Editing a nanobody against a tetratricopeptide repeat protein

The starting design was a 125-residue nanobody set against the helices and loops of a tetratricopeptide repeat protein from Actinomycetes. Every structure here was computed, and every binding outcome was inferred from those models rather than measured.

The target, possibly one domain of the full protein: MMAEDLTRIYDRATFLFDNKEFVKAAELFAQLAQEEPDHLEVRMWLARAYYHSAQLGRAEEVLEAVVDRWPSEAYAHLLLARTLQRAGRADEGRQHLKIAEAMGLTE

The starting nanobody: EVQLVESGGRLVRTGGSLRLSCAASGYGFSDSLFGWFRQAPGKEREVVAAIFPEDGVTWYADSVKGRFTISRDNAKNTVYLQMNSLKPEDTAVYYCARARGPSGNPVSPESYDYWGQGTQVTVSS

Predicted complex (target, then binder):
């Protein structure tokens, strides 16, 4: 896929996200993540789209992979903790919340 | 095209307060990581505060915790820095910075893709 095509998909996905079409945005961000699997920014967009469309299991899976690959991404730890809290599993996210707080993030 | 324009810098007395504004253009404002940096003469640019897209998620340098508050108004595409209990060591040019997306290391200038021209804050005795 050409770089120009990926840029168009990214722009469309962020436009959909801004208009709260989170399910549709997630579909496009998932496509981008397949094309560029080591792209942190795309994976964070995807996780946020799943989170805001209440696809909490999918958000969790993405965020677990993000923190495994980029363990210093404080924001990913925080969003993972919030995802687990929304799923009624706050205790499982406690370690991630503490990691984000140790890196200076405040709620 | 993304542009950032800071305003609000001026001379204030020690103990005073000041609010800086950063007007941002371009789409995606509500989904961007923003930061405020400052640079005093002869010193390196340093992060002061940062705000992530999700509600309530911020970062502050230890030197400003409890005195400075970063906020955003998504309706106005504007990021603010409320500075209270100002000290002479807060004297600097303050820069607004914006990442293309929602994540990044808030303390790293490399996390931010767009920068304003800066606004001068001077705190006198």
């Amino acid at each position: 896929m050409m770089a120009e095509d990926l840029t168009r998909i990214y722009d469309r996905a962020t436009f959909l996200f801004d208009n709260k079409e989170f399910v549709k945005a997630a579909e496009l961000f998932a496509q981008l993540a397949q094309e560029e699997p080591d792209h942190l920014e795309v994976r964070m967009w995807l996780a946020r789209a799943y989170y805001h469309s209440a696809q909490l299991g999918r958000a969790e899976e993405v965020l677990e992979a993000v923190v495994d690959r980029w363990p210093s991404e404080a924001y990913a730890h925080l969003l993972l903790a919030r995802t687990l809290q929304r799923a009624g599993r706050a205790d499982e996210g406690r370690q991630h919340l503490k990691i984000a707080e140790a890196m200076g993030l405040t709620e | 095209e993304v542009q950032l324009v800071e305003s609000g810098g001026r001379l204030v007395r020690t103990g005073g307060s000041l609010r800086l504004s950063c007007a941002a253009s371009g789409y995606g404002f509500s989904d961007s990581l923003f930061g405020w940096f400052r640079q005093a003469p002869g010193k390196e640019r340093e992060v002061v505060a940062a705000i992530f897209p999700e509600d309530g998620v911020t970062w502050y340098a230890d030197s400003v915790k409890g005195r400075f508050t970063i906020s955003r108004d998504n309706a106005k595409n504007t990021v603010y820095l409320q500075m209270n209990s100002l000290k002479p060591e807060d004297t600097a040019v303050y820069y607004c910075a914006r990442a293309r997306g929602p994540s990044g290391n808030p303390v790293s200038p490399e996390s931010y893709d767009y920068w304003g021209q800066g606004t001068q804050v001077t705190v006198s005795s």

Numbering runs sequentially along each chain, with no antibody scheme. All three binding loops made contact. In CDR1, D31 lay against the target's F17, W45 and R48. CDR2, from F52 to W59, stretched from the target's R48, H52 and Y75 to the loop around L105. In CDR3, P102 and S103 rested on the helix carrying the target's M44, W45 and R48. Each candidate was built from the best design so far, called the reference, and compared with it.

The first candidate carried F52Y, at a CDR2 phenylalanine that leaned on the target's Y75 and L105. What F52Y did, basically, was boost predicted binding, and it became the reference. Tyrosine kept both partners, so the contacts did not explain why the added hydroxyl helped.

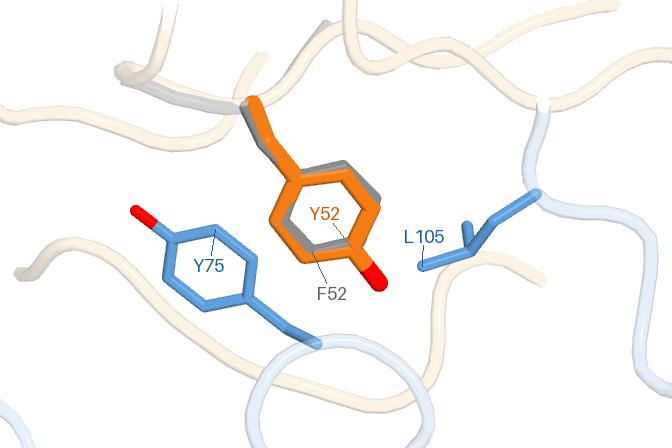
F52Y beside the target's Y75 and L105, with the old side chain in gray, the new one in orange and target residues in blue. Only one of the repeated predictions is pictured each time, with dashes for its possible hydrogen bonds; a bond that most other predictions lack is treated as absent in the text.

Next came E54F with R100Y. E54 in CDR2 formed a salt bridge with the target's R48 and hydrogen bonds with its H52 and Y75, while R100 in CDR3 only grazed the target's Y10 and E41. Bearing both edits, the binder was predicted to bind far less strongly. It could no longer be placed reliably on the target. Losing the glutamate's polar network was a plausible cause, though the two edits were not separated.

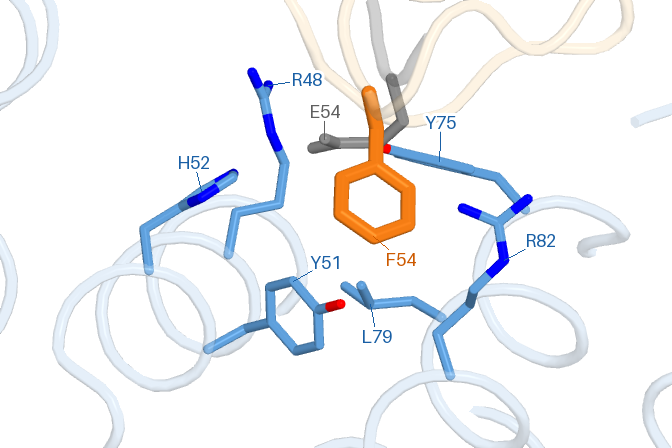
E54F among the target's R48, H52, Y75 and their neighbors.

V57Q changed a CDR2 valine nestled against the target's L78 and L105. With V57Q, the modelled complex seemed much more loosely bound. No dependable arrangement emerged, but a polar amide was probably a poor match for two leucines.

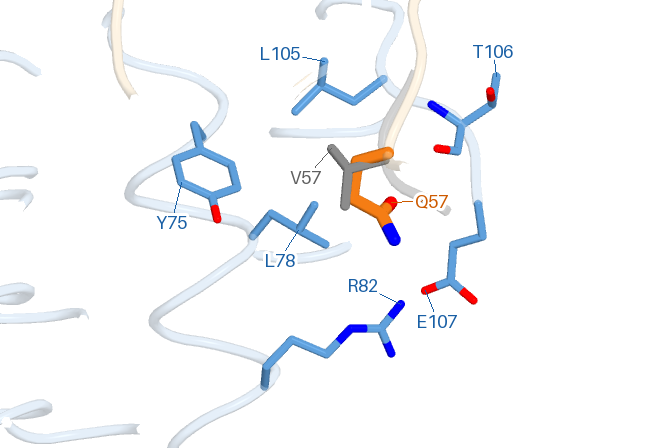
V57Q near the target's Y75, L78 and L105.

Y52V replaced the tyrosine lying against the target's Y75 and L105. Its effect was to cut predicted binding sharply, leaving the binder's placement uncertain. Valine is hydrophobic too, but it likely lacked the reach and flat surface that phenylalanine and tyrosine both offered.

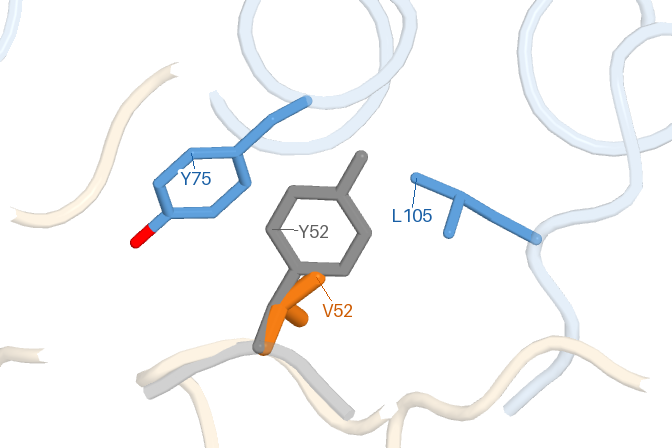
Y52V with the target's Y75 and L105.

In CDR1, D31L replaced an aspartate that touched the target's F17 and W45 and formed a salt bridge with R48, while sitting near the target's likewise negative D18. Carrying leucine, the binder was expected to bind less strongly. L31 contacted the target's T14, F17, D18 and W45 but lost R48. Apparently, removing the repulsion and adding packing did not make up for that polar link.

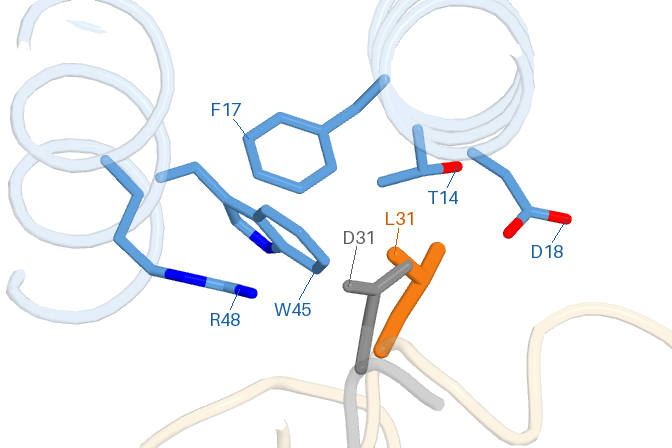
D31L amid the target's T14, F17, D18, W45 and R48.

D31N edited the same aspartate between the target's D18 and R48. With D31N, the computed complex seemed more tightly bound, and this became the reference. Asparagine stayed against the target's F17 and W45 and made hydrogen bonds to both D18 and R48. A neutral amide can donate and accept hydrogen bonds, which probably let it suit two oppositely charged neighbors.

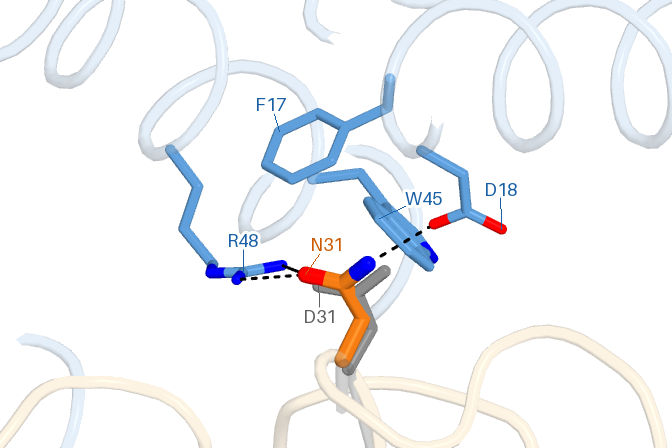
D31N with the target's F17, D18, W45 and R48.

G101P altered a CDR3 glycine that brushed the target's E41 and W45. What it did was reduce predicted binding. Proline settled against both residues, and the binder's V57 and P102 gained contacts, but P53 lost the target's R48 and S103 lost its M44. The rigid ring may have shifted the loop at its neighbors' expense.

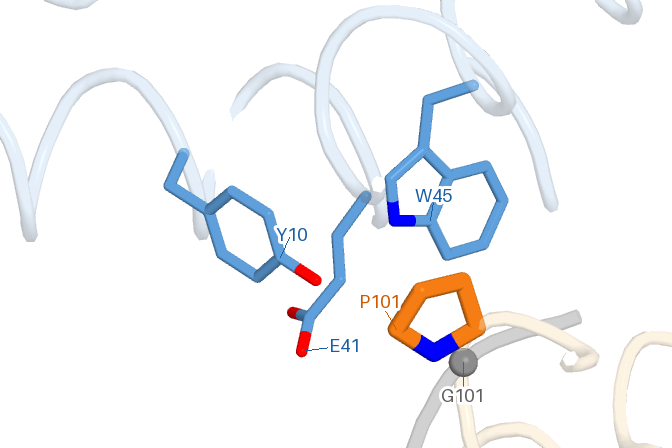
G101P near the target's Y10, E41 and W45.

S30R changed a CDR1 serine with no lasting target contact. Bearing S30R, the binder was predicted to bind with about the same strength, so the reference stayed. The arginine did form a salt bridge with the target's D18. Perhaps shedding water and pinning down a flexible side chain cost as much as the bridge returned.

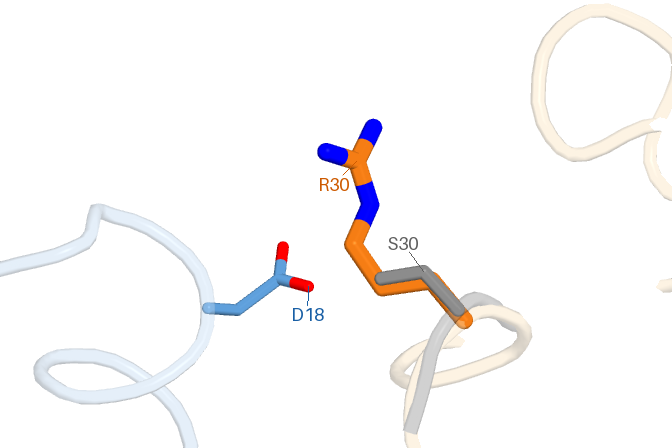
S30R and the target's D18.

P102W replaced the CDR3 proline resting on the target's W45 and R48. With tryptophan there, the modelled complex seemed more loosely bound. W102 kept those partners, reached the target's M44 and Y75, and added a backbone hydrogen bond to its E41, while the binder's S103 came off M44. Proline's compact shape may have mattered more than the extra surface.

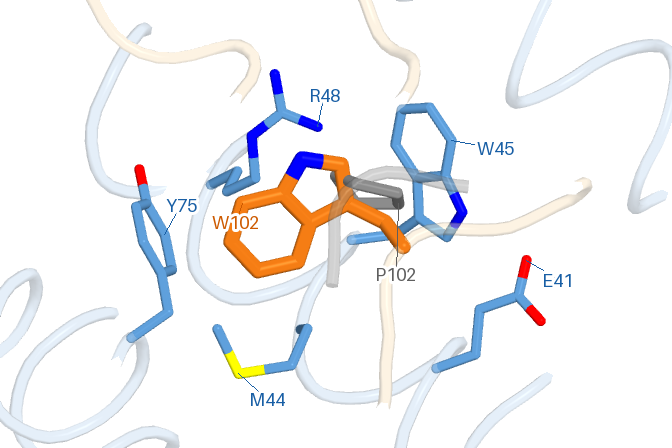
P102W among the target's E41, M44, W45, R48 and Y75.

G28L added a side chain to a CDR1 glycine that only skimmed the target's D18. The edit raised predicted binding and was carried forward. Leucine lay against the target's T14 and D18, and the binder's Y27 gained a hydrogen bond to T14. It likely filled unused space along that helix.

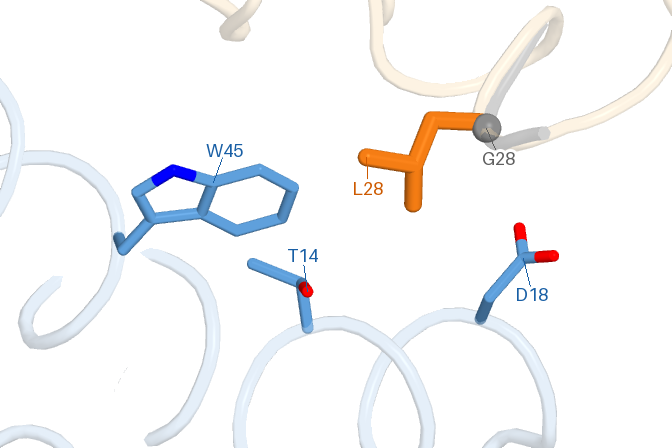
G28L beside the target's T14, D18 and W45.

E110S removed a CDR3 charge that had no regular partner on the target. With serine in its place, the binder's expected strength was essentially unchanged, and the edit was not kept. Serine found no partner either, consistent with a position outside the interface.

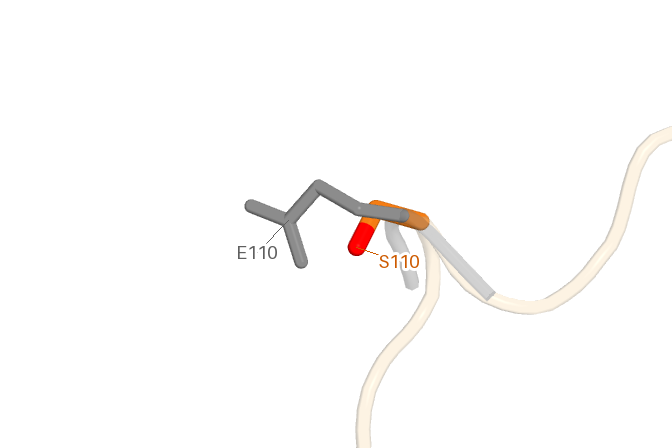
E110S, with no target residue near enough to draw.

The next candidate paired L28F with G104D. The binder's L28 sat on the target's T14 and D18, and its G104, in CDR3, lightly touched the target's E73. With this pair, the computed complex seemed far looser. F28 kept leucine's partners and CDR3 gained some packing, but Y27 lost its hydrogen bond to the target's T14. The ring may have fitted poorly, or D104 may have been repelled by E73; neither edit was tested alone.

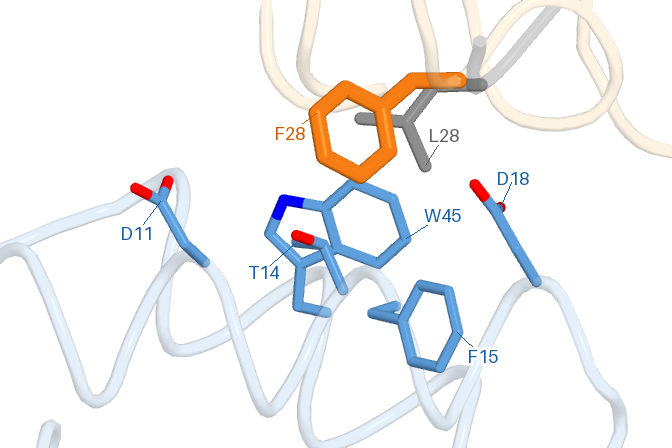
L28F near the target's T14, F15, D18 and W45.

N31S arrived together with D113H. N31 touched the target's F17 and W45 and bonded to its D18 and R48, whereas D113 in CDR3 had no persistent contact. Together they strengthened predicted binding, and both entered the reference. S31 kept only W45 and the hydrogen bond to R48. Nearby, Y27 traded its bond to the target's T14 for packing against F15 and D18, and L28 gained a backbone hydrogen bond to D18. Farther off, W59 lost the target's L105. A smaller residue may have let CDR1 settle differently, although a contribution from H113 could not be excluded.

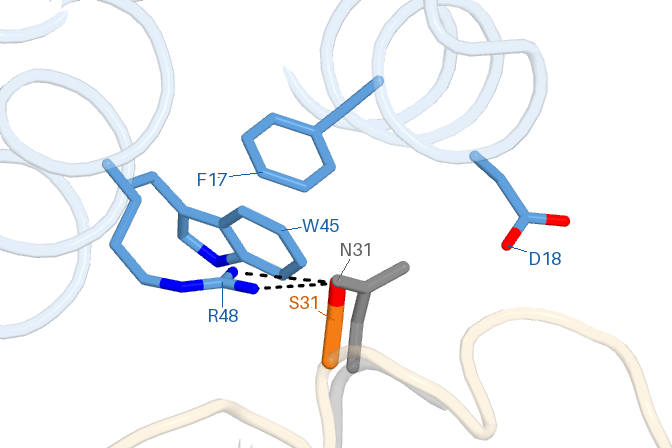
N31S with the target's F17, D18, W45 and R48.

S30R was then tried on this reference, where the serine grazed the target's D18 and R48. Bearing the arginine, the binder was predicted to hold about as strongly as before, and the reference stood. R30 formed a salt bridge with the target's D18 and a hydrogen bond to its backbone. Once more, the new polar contacts apparently only covered their costs.

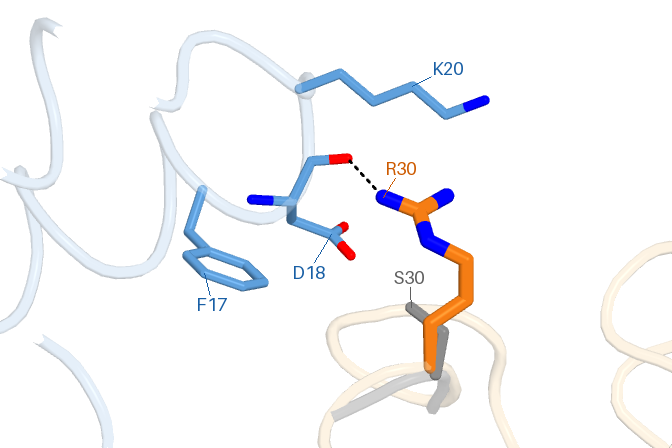
S30R beside the target's F17, D18 and K20.

E54H replaced the glutamate that paired with the target's R48, bonded to its H52 and Y75, and touched its L79. With E54H, the modelled complex seemed much more loosely bound. Histidine held no stable contact, and the binder's T58 lost a backbone hydrogen bond to the target's T106. This single edit suggested that the site needed the carboxylate, which also fitted the earlier candidate containing E54F.

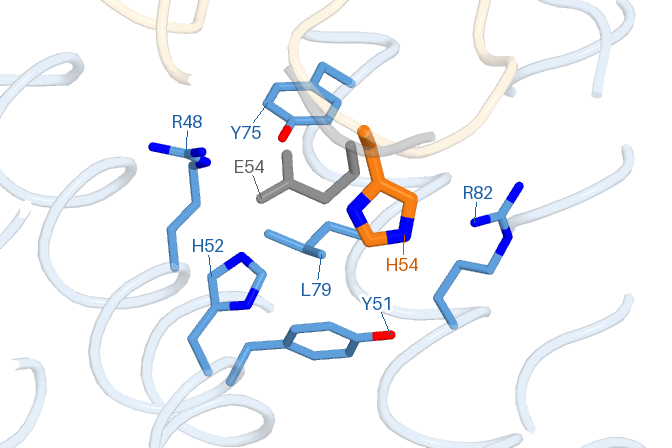
E54H among the target's R48, H52, Y75 and L79.

Another candidate combined L28Y and G56N. L28 lay on the target's T14 and D18, while G56 in CDR2 brushed its R82, T106 and E107. What the pair did was greatly reduce predicted binding. Y28 hydrogen-bonded to the target's T14, but Y27 lost its packing against F15 and D18. CDR2 gained contacts with the target's Y75, and D55 swapped a backbone hydrogen bond to R82 for a salt bridge. Crowding in CDR1 or the loss of glycine's flexibility in CDR2 could each have been responsible.

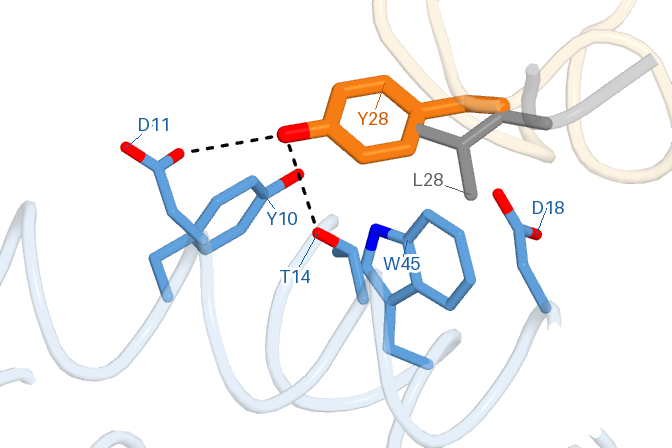
L28Y near the target's D11, T14, D18 and W45.

L28G restored the original glycine in place of the leucine on the target's T14 and D18. Bearing L28G, the binder was expected to bind less strongly. The backbone hydrogen bond to D18 survived but the packing vanished, supporting the idea that leucine's side chain itself contributed.

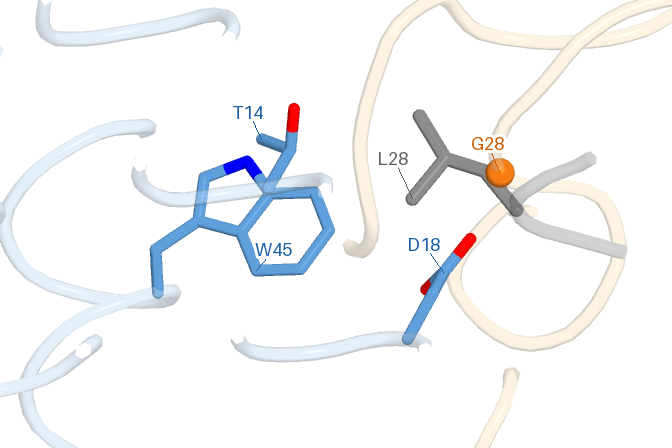
L28G with the target's T14, D18 and W45.

S31W replaced the serine that touched the target's W45 and bonded to its R48. With S31W, the computed complex seemed far more loosely bound. Tryptophan spread across the target's F17, F22, W45, R48 and H52 but lost the hydrogen bond. In CDR2, D55 and T58 also lost hydrogen bonds to the target's R82 and T106. Bulk in one loop may have levered another out of place.

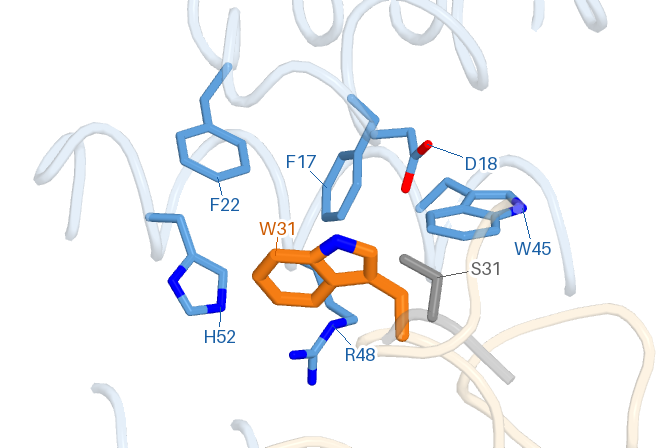
S31W amid the target's F17, F22, W45, R48 and H52.

The best design was therefore the candidate that introduced N31S and D113H. It differed from the start by G28L, D31S, F52Y and D113H, was predicted to bind far better, and had a confidently modelled interface.

Its sequence: EVQLVESGGRLVRTGGSLRLSCAASGYLFSSSLFGWFRQAPGKEREVVAAIYPEDGVTWYADSVKGRFTISRDNAKNTVYLQMNSLKPEDTAVYYCARARGPSGNPVSPESYHYWGQGTQVTVSS

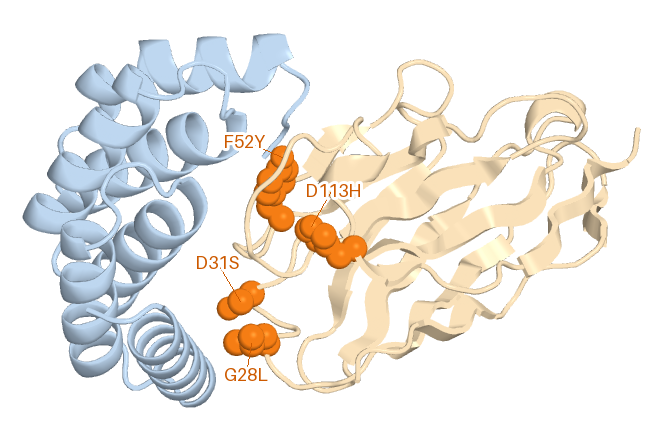
The whole final complex, with the target in pale blue, the binder in pale orange and side chains that differ from the start as orange spheres.

Against this target, the predictions favored an interface anchored by CDR2: glutamate at 54 for the target's R48, H52 and Y75, an aromatic ring at 52, preferably tyrosine, for its Y75 and L105, and hydrophobic valine at 57 for its L78 and L105. In CDR1, they favored leucine at 28 against the target's T14 and D18, and a small, neutral, polar residue at 31 that could bond to R48 without repelling D18. In CDR3, they preferred keeping G101 and P102.

The predictions disfavored leucine or tryptophan at 31 and were indifferent to arginine at 30 or serine at 110. Aromatic residues at 28 appeared only in much weaker predicted binders, though always alongside another edit. Extra contact was a poor guide on its own, and the models tended to reward side chains that fitted the space while preserving the polar links to the target's R48 and the seating of CDR2.